Scientist: The target is a metal-binding protein from Methanobrevibacter: MCDKIALVSCSGLSPLGLVVRAASVELALENENIVAACITEYSAQPNNCSPILDDAKIVTITGCTDDCASVILNDKDVNAIKNISADAIVKAYDLNPLDAVRLDDDGEKAVEILKKYILKELENI

The starting binder is a nanobody: DVQLVESGGGLVQPGGSLRLSCAASESIDDDYPMAWYRQGPGEQRELVAVILEDGGTRYADSVKGRFTISRDNAKNMVYLLMSNLRPEDTAVYYCNRLGLDPWGQGTQVTVSS

Structure prediction before any mutation:
């Protein structure tokens, strides 16, 4: 498996966290070279979470201003090649997802936009 | 990576105008949104204006009607035209491609009362 890209995100319970998880999983289902991993999987492993993640280029997707995924990855000596802020994107498009359990209308729009943004950034890798 | 350098800031009186410029080191893709942010003393960085991939623009309520974002892809430039400036517009202004780190150094705008 060459040229795998791992989308590593926070698995928080916020509405924006749901958007990030949905976008990441949908991209992974749609693209053979993309895997979706939640940061919790990294935290739970004493070493690496998965051999696939050892060989993948890491892109973090943050759903909050604190960039939790990057902090956890740095603690495990893993460097992301790119970080994408979902918060910046939803603010730019004037979207306000409010439901943390299922995607509401703004959540659905945010997922579509975030997926497009991620794919565009991956073309630059 | 695209490098973005902000310029055009300065000292201006209330009611005045400034045009901020953002120079890109490479061609700016029309299909990628560009934005201006600002950060006042002791404040969090806030979104001020966005120009979307379809040419649509969006503004923070505090600047709506006074600021205009534009882009000139032939010159690899993004602009923020600020008019009717107020002391509360005092901040460091940053240009950024949405979702990307790191941030540039910004350009200081000071509106003296």
């Amino acid at each position: 498996m060459c040229d795998k890209i791992a989308l590593v995100s926070c698995s928080g319970l916020s509405p924006l966290g749901l958007v990030v998880r949905a976008a990441s999983v949908e991209l992974a289902l749609e693209n053979e070279n993309i895997v979706a991993a939640c940061i919790t999987e990294y935290s739970a492993q004493p070493n690496n979470c998965s051999p696939i993640l050892d060989d993948a280029k890491i892109v973090t997707i943050t759903g909050c201003t604190d960039d939790c995924a990057s902090v956890i990855l740095n603690d495990k000596d893993v460097n992301a090649i790119k970080n994408i802020s979902a918060d910046a994107i939803v603010k730019a498009y004037d979207l306000n997802p409010l439901d943390a359990v299922r995607l509401d209308d703004d959540g659905e729009k945010a997922v579509e936009i975030l997926k497009k943004y991620i794919l565009k950034e991956l073309e630059n890798i | 990576d695209v490098q973005l350098v902000e310029s055009g800031g300065g000292l201006v009186q209330p009611g005045g105008s400034l045009r901020l410029s953002c120079a890109a080191s490479e061609s700016i893709d029309d299909d990628y949104p560009m934005a201006w942010y600002r950060q006042g003393p002791g404040e969090q960085r806030e979104l001020v204006a966005v120009i979307l991939e379809d040419g649509g623009t969006r503004y923070a309520d505090s600047v709506k009607g006074r600021f205009t974002i534009s882009r000139d892809n032939a010159k690899n430039m993004v602009y923020l035209l600020m008019s009717n400036l107020r002391p509360e517009d005092t901040a460091v202004y940053y240009c950024n491609r949405l979702g990307l780190d790191p941030w540039g150094q910004g350009t200081q705008v000071t509106v003296s009362s």

Where is the site?

Colleague: It spans a target strand, K82 to S85, nearby D67, and helical residues including I89, A92, Y93, K116, Y117, K120 and E121. Numbering is sequential along each chain, not by antibody convention. All structures and binding effects here come from computation rather than experiment.

Scientist: What does the nanobody substitution D101L do in CDR3?

Colleague: It is expected to help, and becomes the baseline. The starting design has no reliable placement, whereas L101 rests against target D67, N83 and S85, with a backbone hydrogen bond to N83. Removing a negative charge beside D67 plausibly lets the loop settle there.

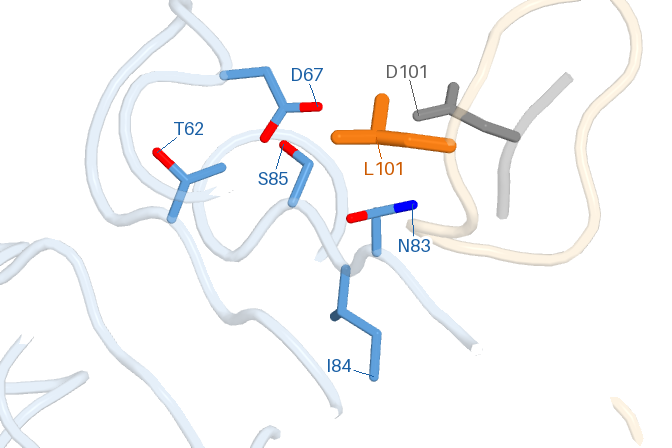
D101L near target D67, N83 and S85, with the old side chain gray, the new orange and target residues blue. Dashes in these pictures mark polar contacts in a single prediction; the text counts only contacts that most of the models share.

Scientist: And Y32F, in CDR1?

Colleague: Predicted affinity is about unchanged, so the baseline stays. Tyrosine hydrogen-bonds to target N124 and the K120 backbone, while phenylalanine lies against both and E121. The hydroxyl's bonds seem dispensable.

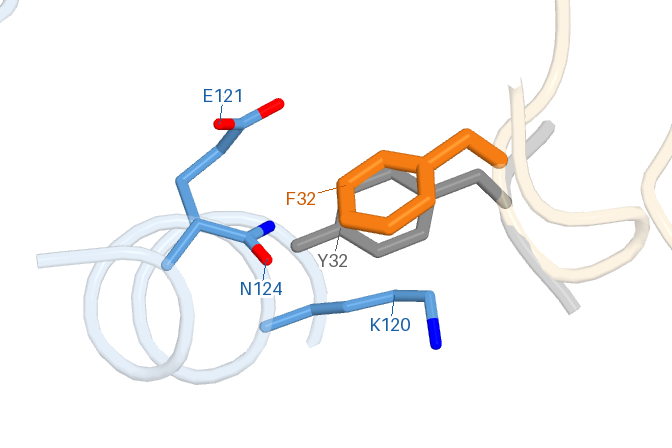
Y32F beside target K120, E121 and N124.

Scientist: What about R58G, in CDR2?

Colleague: That is expected to hurt. Arginine leans on target Y93, and with glycine the binder's placement becomes uncertain. Lost packing or a looser backbone could be responsible.

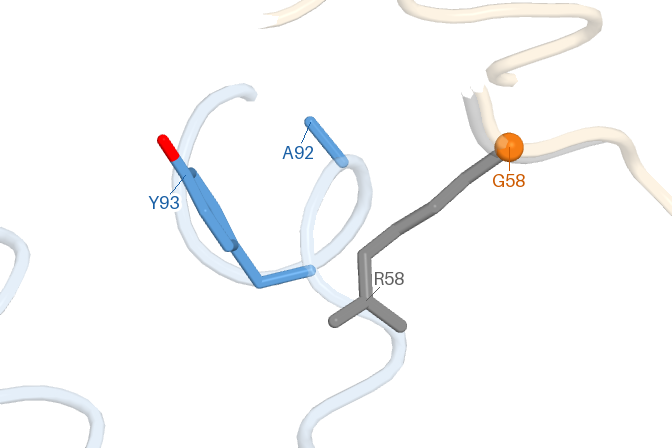
R58G overlaid on the earlier design's pose, near target A92 and Y93.

Scientist: How does L100K fare in CDR3?

Colleague: Predicted affinity decreases sharply. Leucine only grazes target K82, N83, Y117 and E121, yet lysine leaves no convincing complex. A positive charge near K82 may be unwelcome.

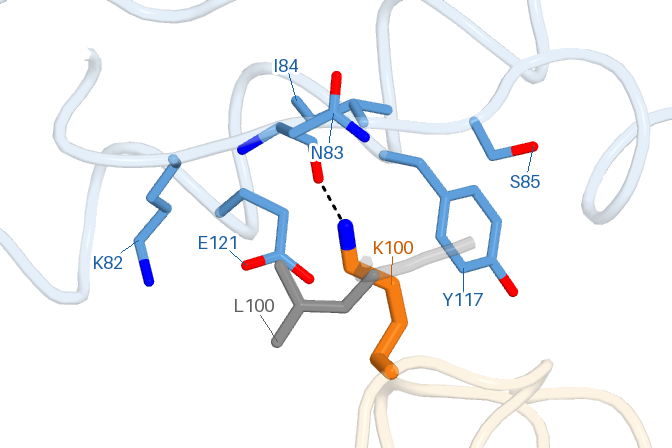
L100K among target K82, N83, Y117 and E121.

Scientist: And R97H+L98W+L100F, all in CDR3?

Colleague: Together they are expected to hurt badly. In the baseline, binder R97 forms a salt bridge with target E121, and binder L98 nestles among target I89, A92, Y93 and Y117. The variant cannot be placed reliably. Bulky rings may crowd the site, but this trial cannot apportion blame.

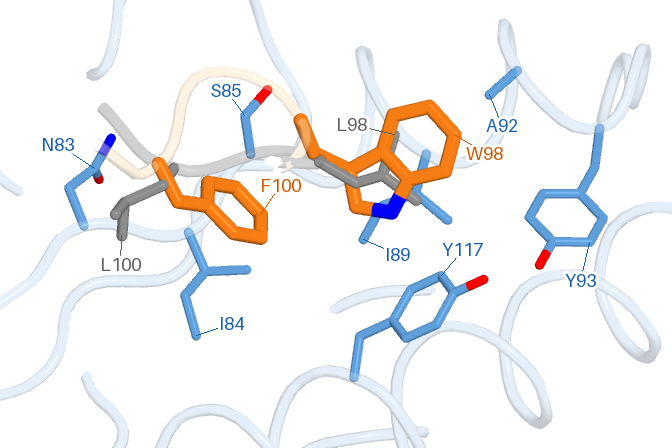
L98W and L100F near target N83, I89, A92, Y93 and Y117.

Scientist: What does R97H do alone?

Colleague: Predicted affinity decreases, though less than with all three. Despite sitting near the like charge of target K82, arginine pairs with E121 and has a backbone-mediated hydrogen bond to Y117. Shorter, mostly neutral histidine probably cannot keep that salt bridge, and no dependable arrangement emerges.

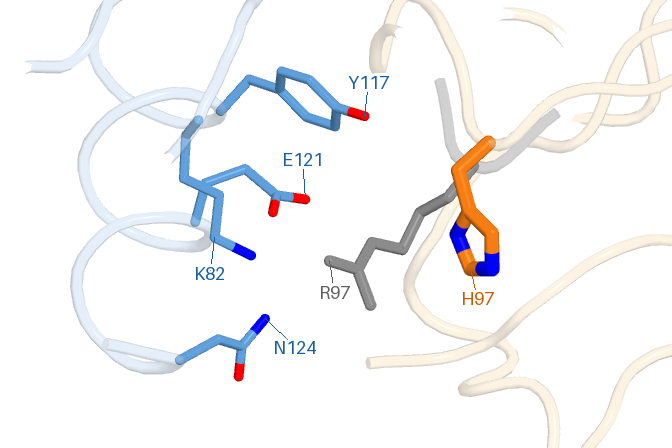
R97H near target K82, Y117 and E121.

Scientist: Back in CDR1, what about Y32D?

Colleague: Predicted affinity increases, and this becomes the baseline. Aspartate trades tyrosine's packing and hydrogen bonds for a salt bridge with target K120. Since phenylalanine makes little difference, the charge probably matters more than a ring. Elsewhere, binder E53 and R58 gain contact with target Y93 and D94 respectively, while binder L98 stops packing against target Y117.

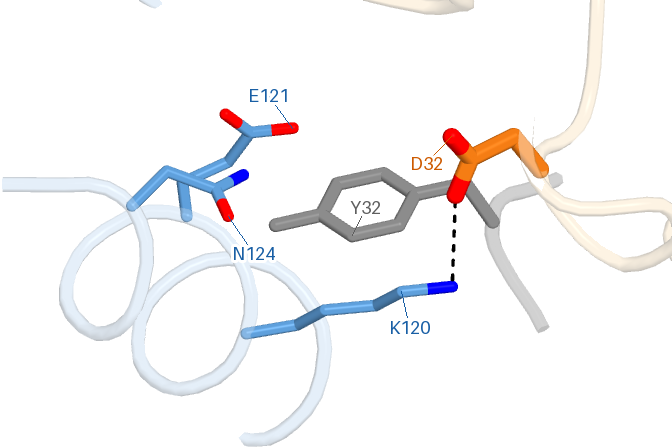
Y32D beside target K120, E121 and N124.

Scientist: And L98I, in CDR3?

Colleague: It is expected to hurt. Leucine touches target A88, I89 and A92, with a backbone-mediated hydrogen bond to Y117. Isoleucine touches I89, A92 and Y117 but loses A88 and that bond, perhaps because branching close to the backbone shifts the loop.

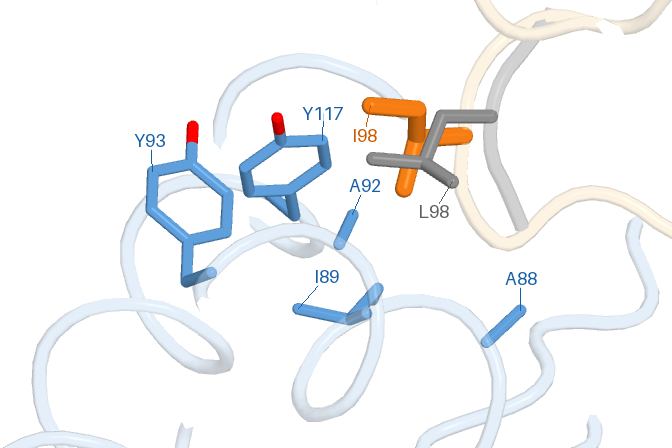
L98I among target A88, I89, A92 and Y117.

Scientist: What happens with L101E?

Colleague: Predicted affinity decreases steeply. Leucine's fit against target D67, N83 and S85 gives way to an unresolved placement. This echoes the original aspartate, suggesting that D67 repels an acid here.

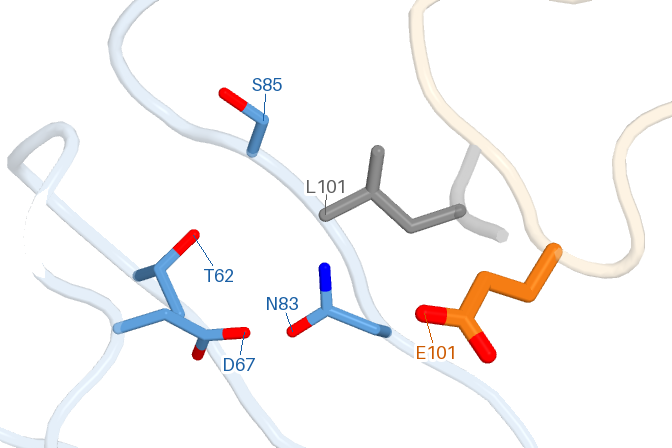
L101E near target D67, N83 and S85.

Scientist: How about P33E+V50W+G99A, one in each CDR?

Colleague: The combination is expected to help and is carried forward. Where proline just brushes target Y93, glutamate packs and hydrogen-bonds with it. Tryptophan keeps valine's contact with target A92 and adds a hydrogen bond to its backbone. Alanine retains glycine's backbone pairing with target S85, adding packing against I89 and Y117 and a backbone-mediated bond to Y117. Binder E53 and R58 let go of target Y93 and D94. No single substitution can take the credit.

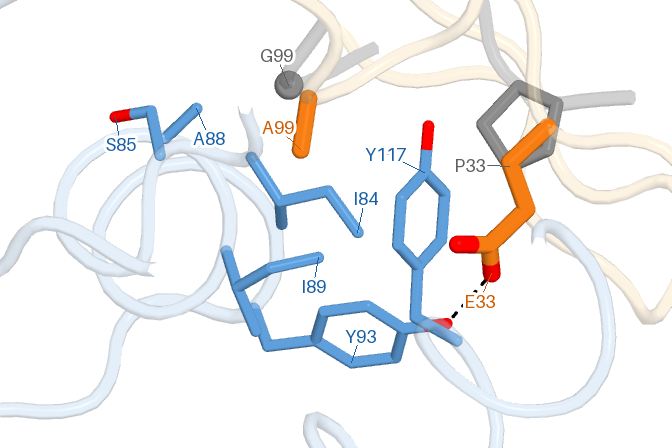
G99A and P33E near target S85, I89, Y93 and Y117.

Scientist: And P102S, at the end of CDR3?

Colleague: Predicted affinity increases, so serine joins the baseline. Proline skims target N83 and serine makes no lasting contact, so the contacts do not explain the gain.

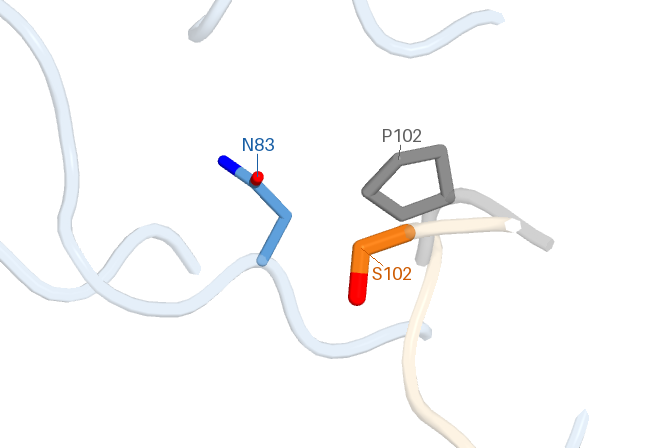
P102S near target N83.

Scientist: What does E33V do?

Colleague: It is expected to hurt greatly. Valine only brushes target Y93 and cannot supply glutamate's hydrogen bond. Binder E53 switches from target K116 to Y93, and binder D31 loses its salt bridge with target K120. Proline also makes scant contact, so a longer polar side chain seems to suit this position.

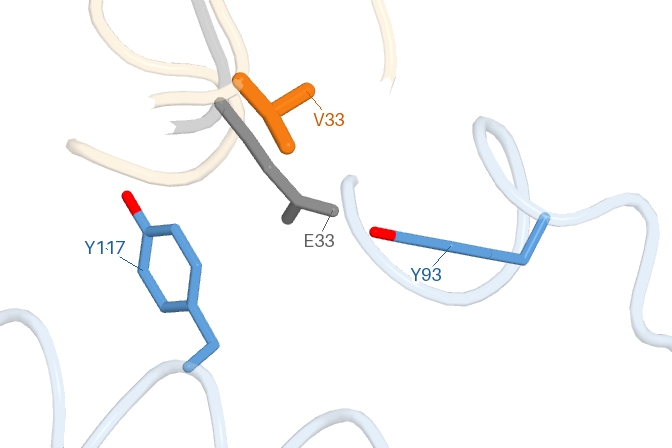
E33V beside target Y93 and Y117.

Scientist: And D32W+W50F+L101A?

Colleague: There is a large decrease in predicted affinity. Binder W32 spreads over target Y117, K120, E121 and N124, but the salt bridges from binder D29, D31 and D32 to K120 vanish. Phenylalanine touches target A92 without tryptophan's hydrogen bond. Alanine keeps its backbone bond to target N83 but no longer reaches D67 or S85. New contacts elsewhere apparently fail to compensate, and the individual effects cannot be separated.

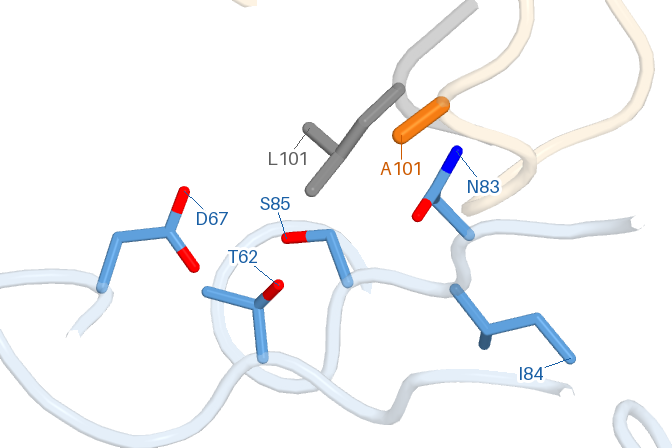
L101A near target D67, N83 and S85.

Scientist: What about W50M+A99Y+L101S?

Colleague: This is expected to hurt severely. The baseline residues engage target A92, I89, Y117 and the strand, while the variant has no trustworthy placement. Tyrosine may be too large for alanine's niche, methionine lacks tryptophan's hydrogen-bond donor, and serine offers less packing than leucine. Any of these could contribute.

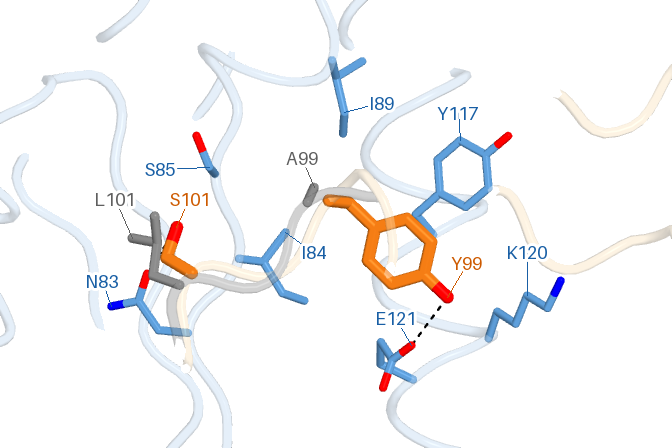
A99Y and L101S near target N83, S85, I89 and Y117.

Scientist: How does L100I fare?

Colleague: Predicted affinity decreases. Both side chains rest on target E121, so the local contacts offer little explanation. Binder D31 loses its salt bridge with target K120, which may reflect a wider shift.

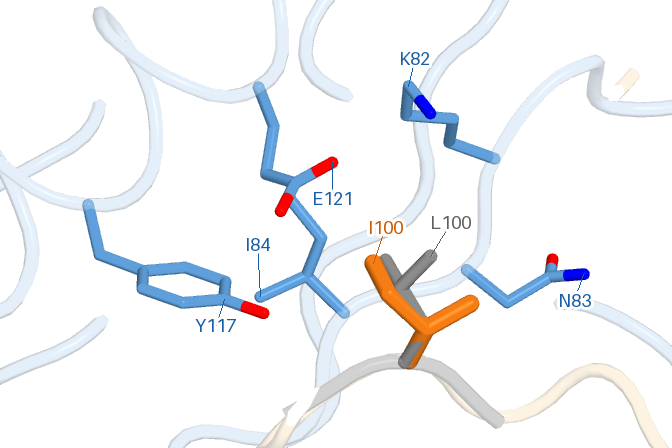
L100I near target K82, Y117 and E121.

Scientist: And L52F, in CDR2?

Colleague: It is expected to hurt. Phenylalanine keeps leucine's contact with target Y93 and adds A92, but binder D29 loses its salt bridge to target K120, and binder E53 its packing against target K116. The ring may nudge the loops away from those lysines.

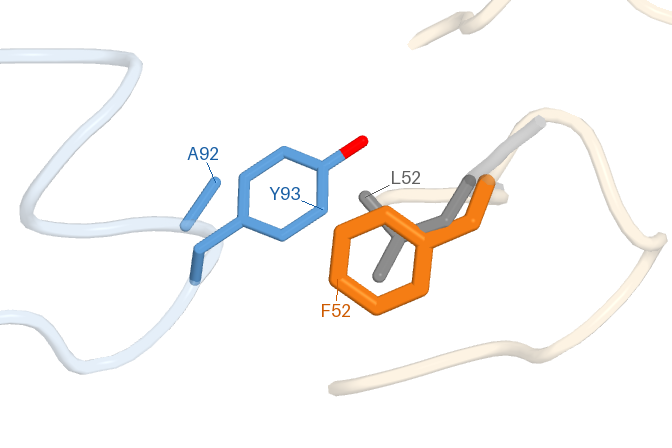
L52F beside target A92 and Y93.

Scientist: Which design comes out best overall?

Colleague: The one carrying Y32D+P33E+V50W+G99A+D101L+P102S, with a confidently modelled interface and far higher predicted affinity than the start: DVQLVESGGGLVQPGGSLRLSCAASESIDDDDEMAWYRQGPGEQRELVAWILEDGGTRYADSVKGRFTISRDNAKNMVYLLMSNLRPEDTAVYYCNRLALLSWGQGTQVTVSS

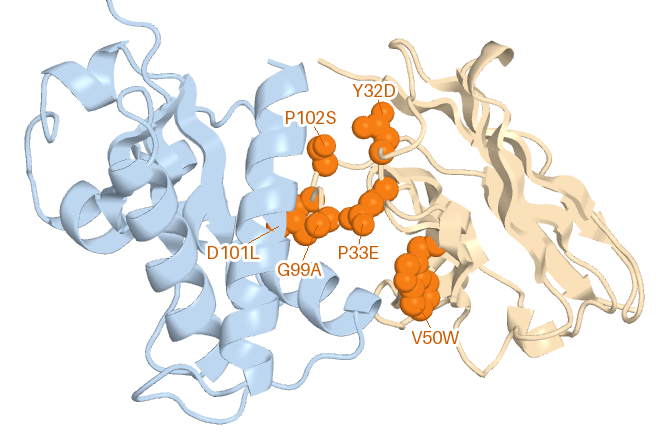
The whole final complex, with the target pale blue, the binder pale orange and side chains that differ from the start as orange spheres.

Scientist: So what does this target want from a binder?

Colleague: The predictions favor acids facing its helical lysines: binder D29, D31 and D32 at target K120, and binder E53 at target K116. Binder R97 supplies the opposite charge for target E121. Around target A92 and Y93, they favor hydrogen-bonding side chains at binder E33 and W50, with packing from binder L47, L52 and L98. Along the target strand, they favor backbone pairing through a small residue at binder position 99 and leucine at 101, although A99 and W50 are only tested in combinations.

On the binder, they argue against an acid at 101, lysine at 100, valine at 33, histidine at 97 and glycine at 58. Even modest hydrophobic swaps, to isoleucine at 98 or 100 or phenylalanine at 52, are expected to hurt, so shape appears to matter alongside chemistry.